# Substitutions in a nanobody against a bacterial monooxygenase

The target is antibiotic biosynthesis monooxygenase from Pseudomonas alcaligenes.

Target sequence: MPQAIVGLVSCQAMRNQAATLEQRLVELQQRILTDAACQGCELLRQGEVWQLRGLWVSRQALEANLRLPHLQEMLGRLLGEGLVQRLELYQEASGFSRSSGG

Starting nanobody, numbered sequentially along the chain: QVQLVESGGGLVQAGASLRLSCAASGSLVSDRGISYGWYRQAPGKQRELVAAIDLESGSTNYADSVKGRFTISRDRAKNMVYLQMNSLKPEDTAVYYCNFAHVTPTYLYWSWGQGTQVTVSS

Structure prediction before any mutation:
Amino acid sequence: MPQAIVGLVSCQAMRNQAATLEQRLVELQQRILTDAACQGCELLRQGEVWQLRGLWVSRQALEANLRLPHLQEMLGRLLGEGLVQRLELYQEASGFSRSSGG
Amino acid sequence: QVQLVESGGGLVQAGASLRLSCAASGSLVSDRGISYGWYRQAPGKQRELVAAIDLESGSTNYADSVKGRFTISRDRAKNMVYLQMNSLKPEDTAVYYCNFAHVTPTYLYWSWGQGTQVTVSS
């Protein structure tokens, strides 16, 4: 059976670019959430690193979203505007656990 | 993960040559999906591609503004990437950044070095 896939965009901000990077990542999050195959998308921060974690119905759905011209343009801007020291985009099988009962 | 350290920048006169070096740390098992590039950023401008080299094929790409004057190359044994800059012009003044990209259908990794300043005086 096909498994849900977690898509991750992990960014370390370039010096003095944290606020601008976060703004761009919120915009990207909002755009990703418009895709019906995205079941959720969280923006998390740990120190100097931000993570967008999207849950997708399938790998094919995630890859199709990444090929959209607007998504490519937004990713290209992150790289070309000098906002990130490094950027990593990768996928994991869904291991997300919903343990909150109450 | 790949760490990048640029060197070789400096102040030179128009018409001079300069060679930038980029030391990449880490071992590469394969050249598949991997490229190095040089970008530059002048004050008040966006970072622009200068030159790139695909490691598997050896294919190179250059910005029109540097074509014929700049050459990107790689020393595989030393894990070094170079940018030979000839016939330098004041317009080439910028911070130059080495870039590493690893791209597959399921993965993207992209990083920059710290940058090295090149200043070309008239």

All structures and binding changes described here are computed predictions, not laboratory measurements.

Trial 1. Q: In the binder's CDR3 loop, Thr106 grazes the target, Leu108 contacts target Leu87 and Leu89, Tyr109 meets target Glu88, and Ser111 meets target Arg86. True or false: relative to the starting design, Thr106Asp/Leu108Phe/Tyr109Ile/Ser111Phe would favor binding?
A: False; it is predicted to disfavor binding strongly. No reliable pose emerges, and no single substitution can be blamed. The starting design remains the parent sequence, the best so far, on which the next trial builds.

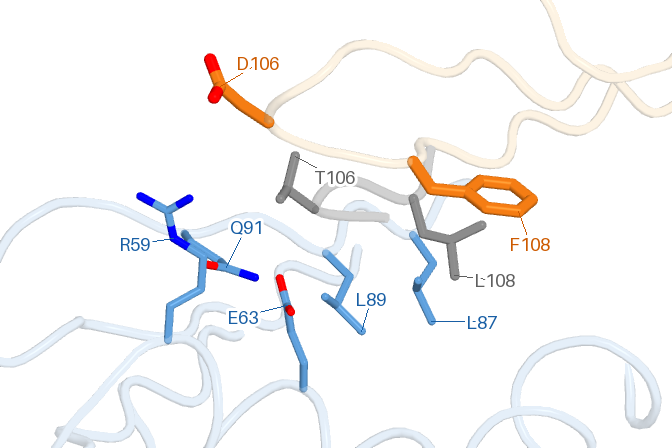
Leu108Phe and Thr106Asp overlaid on the parent's pose near target Arg59, Glu63, Leu87, Leu89 and Gln91, with old side chains gray, new ones orange and target residues blue. Only one of the repeated predictions is pictured each time, with dashes for its possible hydrogen bonds; the description keeps to bonds found in a majority of the models.

Trial 2. Q: I'm planning to introduce Trp110Arg in CDR3, where the tryptophan rests against target Leu79 and shares a backbone hydrogen bond with target Leu87. What happens to binding?
A: Predicted binding decreases sharply, and the binder's placement becomes uncertain. A charged side chain is probably a poor neighbor for these nonpolar leucines.

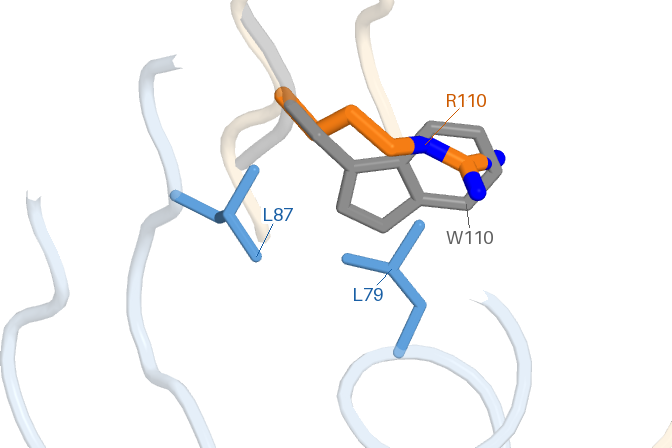
Trp110Arg overlaid on the parent's pose, with target Leu79 and Leu87.

Trial 3. Q: Binder Tyr109 lies against Glu88, on a strand of the target. What does Tyr109Val do to complex formation?
A: Complex formation is predicted to be strongly disfavored, with no dependable pose. Valine generally suits strands, so the likelier problem is that it cannot cover the surface that the tyrosine ring does.

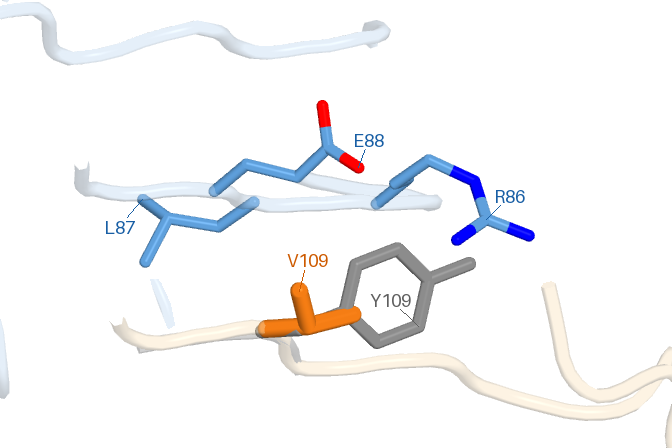
Tyr109Val beside target Arg86, Leu87 and Glu88.

Trial 4. Q: Binder Leu108 touches target Leu87 and Leu89, while binder Tyr109 touches target Glu88. If we make Leu108Met/Tyr109Asn, do we lose affinity?
A: Yes, predicted affinity falls steeply, and the complex cannot be modelled with confidence. Methionine remains hydrophobic, so suspicion falls on losing the tyrosine, though this trial does not separate the substitutions.

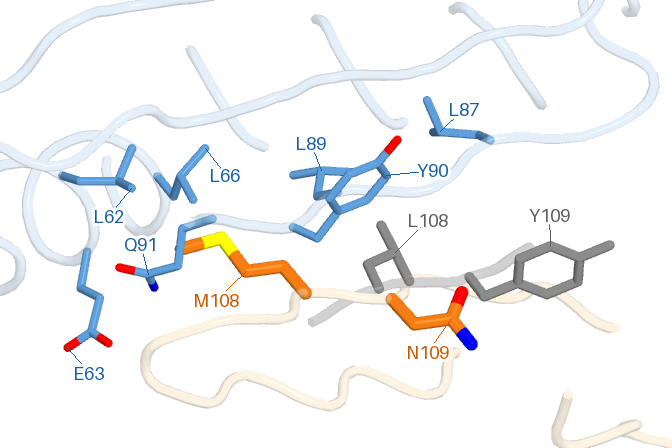
Leu108Met/Tyr109Asn among target residues including Leu62, Leu66, Leu87 and Leu89.

Trial 5. Q: Binder Leu108 and Trp110 together contact the target's Leu79, Leu87 and Leu89. If the Leu108Phe/Trp110Glu variant were made, would it lose grip on the target?
A: Yes, its modelled grip would loosen greatly. There is no trustworthy pose to inspect, but placing a negative charge beside leucines is a plausible cost. The phenylalanine's own effect cannot be read from this pair.

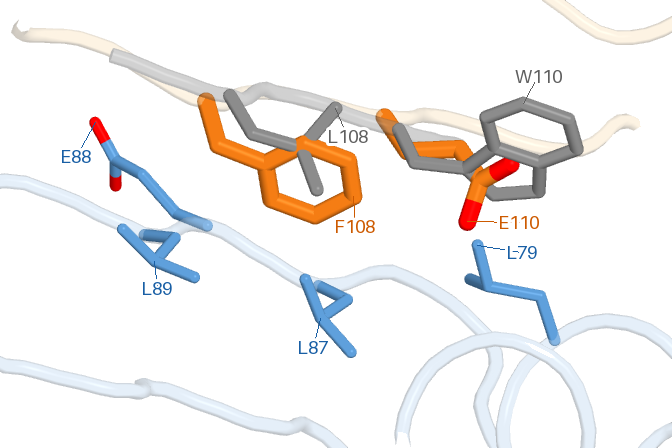
Leu108Phe/Trp110Glu overlaid on the parent's pose, with target Leu79, Leu87, Glu88 and Leu89.

Trial 6. Q: Tyr109His changes the binder ring that lies against target Glu88. Would ordering it give me a better binder than I have now?
A: No, it is predicted to be a much worse binder, with no settled position on the target. An aromatic ring alone seems insufficient here, perhaps because histidine is smaller and more polar than tyrosine.

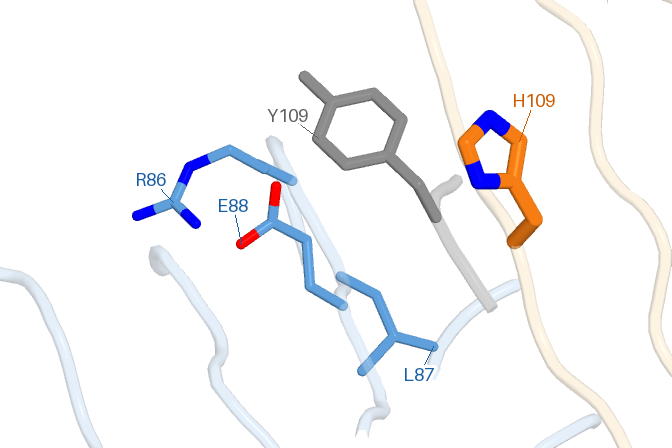
Tyr109His beside target Arg86, Leu87 and Glu88.

Trial 7. Q: CDR3 residue Tyr107 hydrogen-bonds to target Glu88 and leans on both that residue and target Tyr90. True or false: relative to the parent sequence, Tyr107Pro would favor binding?
A: False; predicted binding is far weaker, and the pose is unresolved. Proline lacks tyrosine's aromatic ring and hydroxyl and also constrains the backbone, any of which could matter.

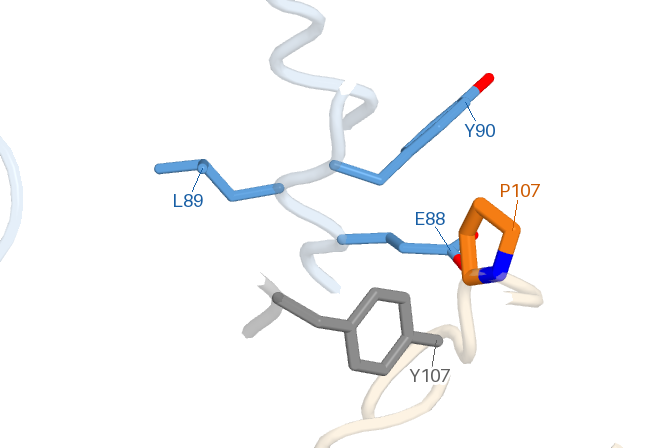
Tyr107Pro overlaid on the parent's pose, with target Glu88, Leu89 and Tyr90.

Trial 8. Q: Binder Leu108 contacts target Leu87 and Leu89 and shares a backbone hydrogen bond with the latter. If I introduce Leu108Ile, what happens to binding?
A: Predicted binding stays about where it is, and the parent sequence is retained. Isoleucine keeps the hydrogen bond and packing with target Leu89 but loses the contact with target Leu87. A similar hydrophobic side chain apparently serves about as well.

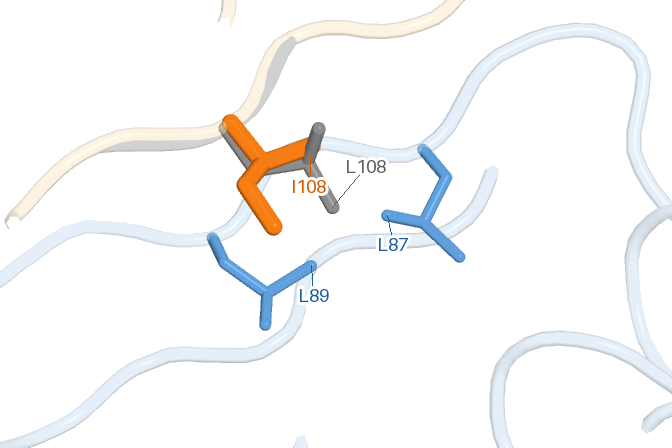
Leu108Ile beside target Leu87 and Leu89.

Trial 9. Q: Tyr107Lys puts a positive charge where the binder's tyrosine meets target Glu88 and Tyr90. Can you predict its effect on complex formation?
A: Complex formation is predicted to be heavily disfavored, and no convincing arrangement appears. Lysine could in principle pair with the glutamate, but that prospect does not seem to compensate for the lost ring and hydroxyl.

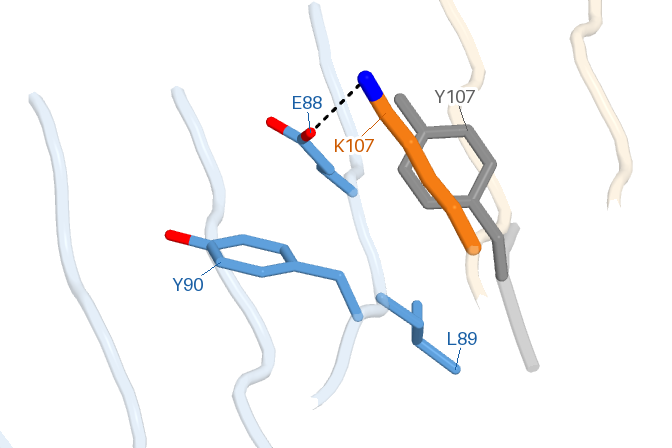
Tyr107Lys beside target Glu88, Leu89 and Tyr90.

Trial 10. Q: If we make Tyr107Met, replacing the same binder contact to target Glu88 and Tyr90 with a flexible nonpolar side chain, do we lose affinity?
A: Yes, computed affinity falls a long way, leaving the pose in doubt. Hydrophobicity alone appears inadequate, which suggests that tyrosine's flat shape, its hydrogen bond or both are important.

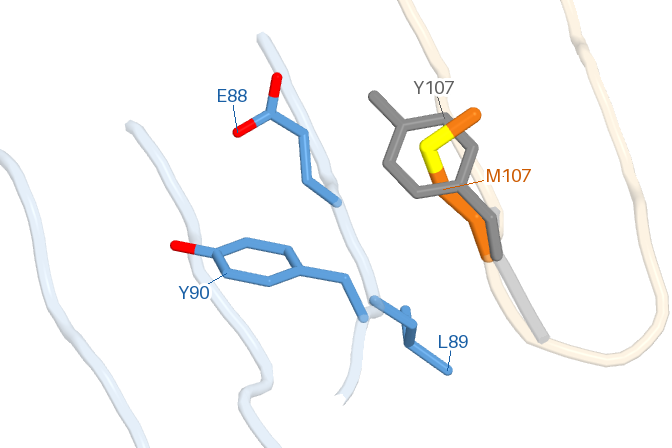
Tyr107Met beside target Glu88, Leu89 and Tyr90.

Trial 11. Q: Binder Trp110 sets its ring against Leu79, in a target helix, and its backbone against target Leu87. Would the Trp110Ala variant lose grip on the target?
A: No, its grip is predicted to tighten, and it becomes the parent sequence. Ala110 keeps the backbone hydrogen bond to target Leu87. In the binder's framework, Trp112 now reaches target Leu79, while giving up a hydrogen bond to the backbone of target Val84 and its packing against target Gln85. Binder Arg47 and Tyr97 gain contacts with target Gly82 and Met14, respectively. Removing the bulky ring may let the framework settle closer.

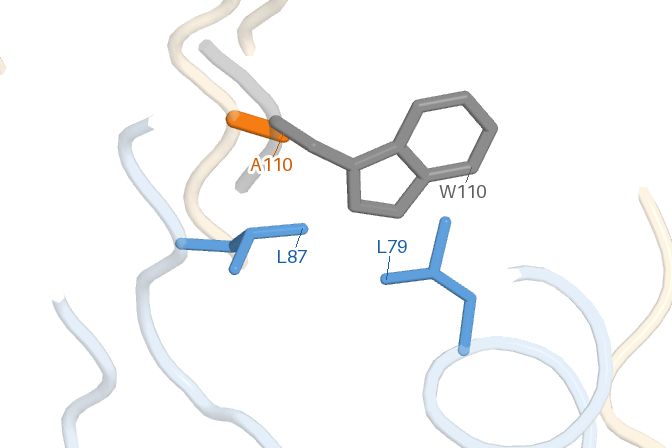
Trp110Ala beside target Leu79 and Leu87.

Trial 12. Q: Binder residues 107 to 110 run along the target strand from Arg86 to Tyr90, with Tyr109 now touching target Arg86 as well as Glu88. Would ordering Tyr107Asp/Leu108Phe/Tyr109Asn/Ala110Ser give me a better binder?
A: No, a far worse one is expected, and it cannot be placed reliably. Losing both tyrosines is a likely cause, and the aspartate may also repel target Glu88, but the individual effects are unresolved.

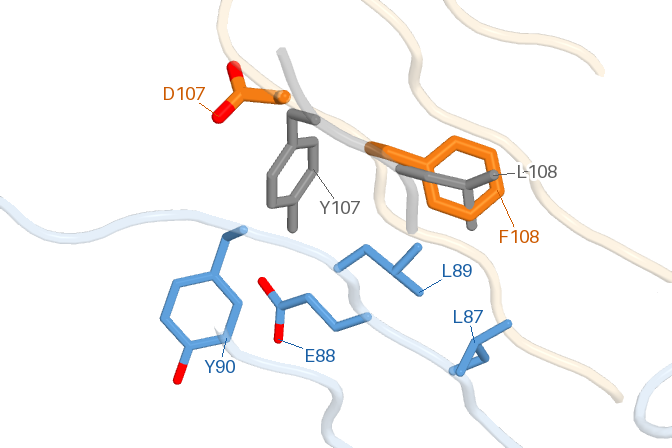
Leu108Phe and Tyr107Asp overlaid on the parent's pose, with target Leu87, Glu88, Leu89 and Tyr90.

Trial 13. Q: In CDR3, Ala101 has no lasting target contact, and Thr106 only brushes target Glu63, Leu89, Tyr90 and Gln91. True or false: relative to the parent sequence, Ala101Arg/Thr106Gly would favor binding?
A: True; predicted binding improves, and both substitutions are carried forward. Arg101 lies against target Leu79, and the Gly106 backbone hydrogen-bonds to target Gln91. Packing is lost between binder Tyr97 and target Met14, and between binder Leu108 and target Leu89. Arginine's reach or glycine's backbone freedom could explain the gain, but neither is tested alone.

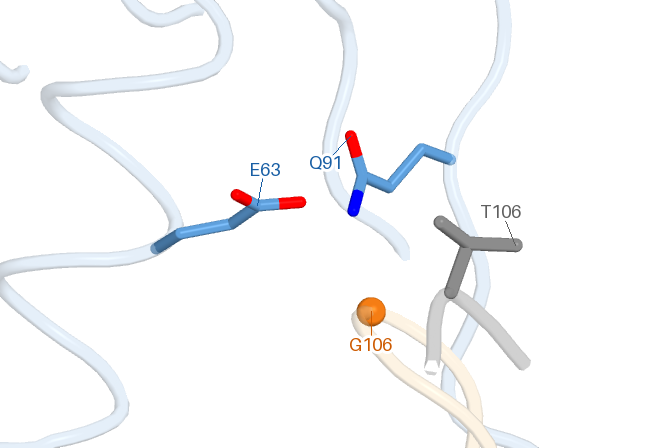
Thr106Gly beside target Glu63 and Gln91.

Trial 14. Q: Binder Gly106 and Leu108 hydrogen-bond to target Gln91 and Leu89, respectively, while binder Tyr109 and Ser111 between them cover target Arg86 and Glu88. I'm planning Gly106Trp/Leu108Ile/Tyr109Lys/Ser111Leu; what happens to binding?
A: Modelled binding decreases greatly, and no clear pose remains. Leu108Ile is tolerated alone in an earlier parent, so the lost tyrosine or the added bulk at 106 and 111 is more suspect.

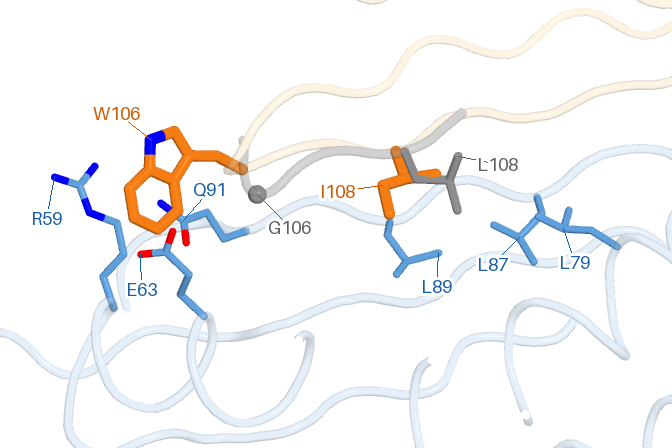
Gly106Trp and Leu108Ile with target Arg59, Glu63, Leu79, Leu87, Leu89 and Gln91.

Trial 15. Q: Binder Tyr107 touches target Glu88 and Tyr90, and binder Tyr109 touches target Arg86 and Glu88. How does Tyr107His/Tyr109Arg affect complex formation?
A: Complex formation is predicted to be much less favorable, with the contacts too uncertain to describe. Any attraction to the glutamate probably fails to replace the tyrosines' packing, and the new arginine could be repelled by target Arg86.

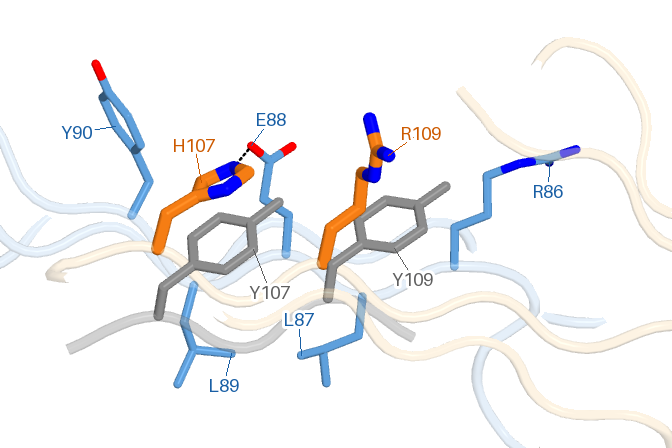
Tyr107His/Tyr109Arg along target residues Arg86 to Tyr90.

Trial 16. Q: Binder Arg101 contacts target Leu79, and binder Tyr107 engages target Glu88 and Tyr90. If we make Arg101Pro/Tyr107Asn, do we lose affinity?
A: Yes, expected affinity drops severely, without a credible bound structure. The earlier single substitutions suggest that losing Tyr107 could be enough, although proline may also distort CDR3.

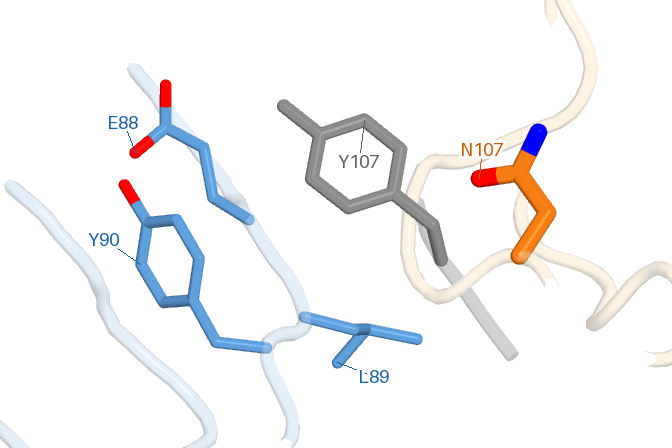
Tyr107Asn beside target Glu88, Leu89 and Tyr90.

Trial 17. Q: Leu28 and Val29 in CDR1 and Val103 in CDR3 make no persistent target contact, while binder Leu108 touches target Leu87 and pairs with the backbone of target Leu89. Would Leu28Ile/Val29Ser/Val103Lys/Leu108Phe lose grip on the target?
A: No, its computed grip tightens, and this variant becomes the parent sequence. Phe108 keeps the backbone hydrogen bond and spreads across target Leu79, Leu87 and Leu89. The other new residues form no stable contacts, and binder Gly106 loses its bond to target Gln91. Fuller coverage of the leucine patch is a plausible reason, although Leu108Phe is never isolated. Its earlier appearances all accompany a lost tyrosine or a charge at 110, which may mask a benefit.

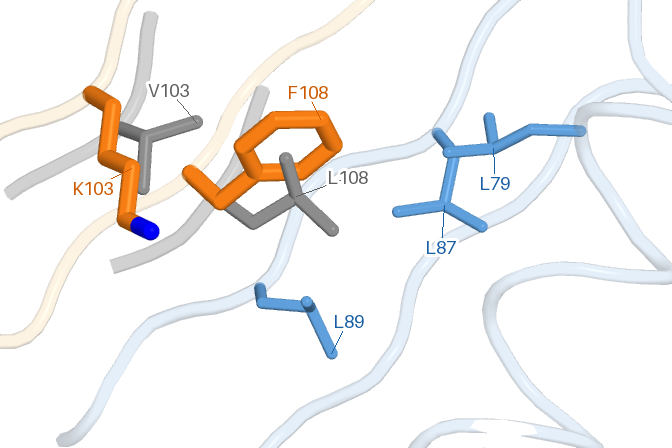
Leu108Phe and Val103Lys, with target Leu79, Leu87 and Leu89.

Trial 18. Q: Ser30 in CDR1 has no regular target contact, binder Arg101 now only skims target Leu79, and binder Gly106 grazes target Leu89 to Gln91. Binder Ala110 bonds to the backbone of target Leu87. Would ordering Ser30Gly/Arg101Glu/Gly106Ser/Ala110Trp give me a better binder?
A: No, the prediction is a much worse binder with an ill-defined pose. Restoring tryptophan reverses an earlier gain and might crowd binder Phe108, though the other substitutions could also contribute.

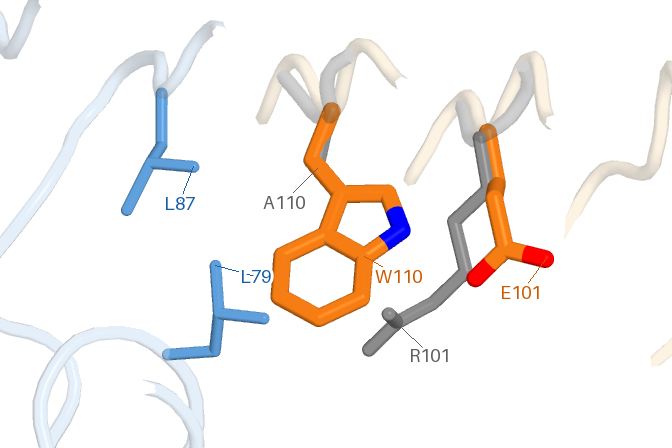
Ala110Trp and Arg101Glu overlaid on the parent's pose, with target Leu79 and Leu87.

Trial 19. Q: Neither Leu55 in CDR2 nor His102 in CDR3 consistently touches the target. True or false: relative to the parent sequence, Leu55Met/His102Leu would favor binding?
A: False; predicted binding is essentially unaffected, so the parent sequence stays. Neither new side chain engages the target steadily, which probably explains the result. Binder Trp112 gains a hydrogen bond to the backbone of target Leu79, without evident benefit.

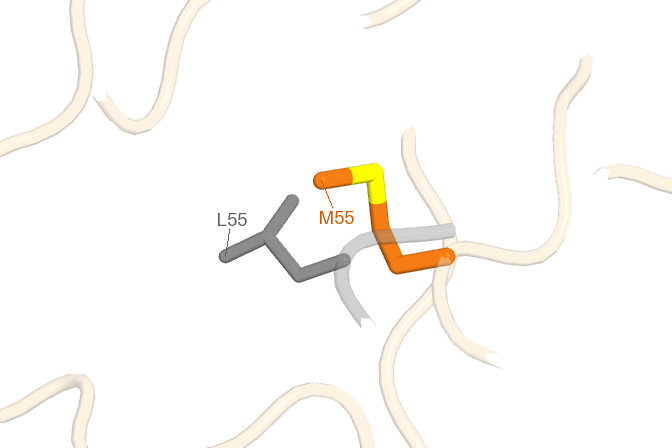
Leu55Met, with no target residue near enough to be drawn.

The best design overall comes from trial 17 and is predicted to bind far better than the start, with a confidently modelled interface. It carries Leu28Ile/Val29Ser/Ala101Arg/Val103Lys/Thr106Gly/Leu108Phe/Trp110Ala.

Final sequence: QVQLVESGGGLVQAGASLRLSCAASGSISSDRGISYGWYRQAPGKQRELVAAIDLESGSTNYADSVKGRFTISRDRAKNMVYLQMNSLKPEDTAVYYCNFRHKTPGYFYASWGQGTQVTVSS

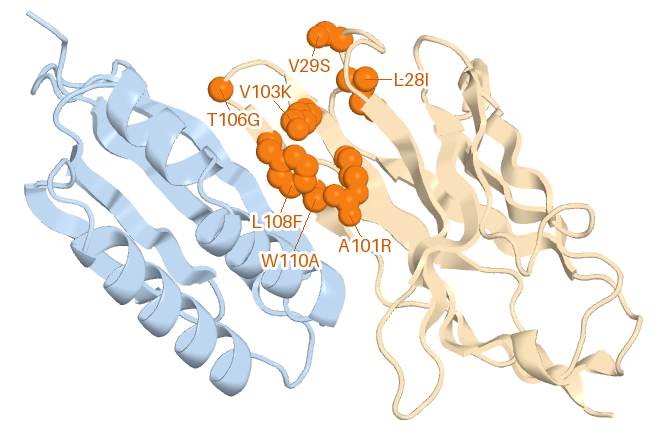
The whole final complex, with the target pale blue, the binder pale orange and side chains that differ from the start as orange spheres.

The predictions favor a binder that lies along the target strand from Gln85 to Gln91. Binder positions 108, 110 and 112 make backbone hydrogen bonds with target Leu89, Leu87 and Gln85, respectively. Tyrosine is favored at 107, against target Glu88 and Tyr90, and at 109, against target Arg86 and Glu88.

Toward the target's leucines, the predictions favor a hydrophobic side chain at 108, phenylalanine in the best design, beside a small alanine at 110. Arg101 and Gly106 are favored as a pair, although their final contacts are slight. Binder Ser111 meets target Arg86, binder Trp112 rests on target Val84, and binder Gln114 hydrogen-bonds to target Gln85, but none of these is varied alone.

The changes to avoid, by these predictions, are replacing either tyrosine, even with a charge that looks complementary to target Glu88, and putting charge or bulk at binder position 110.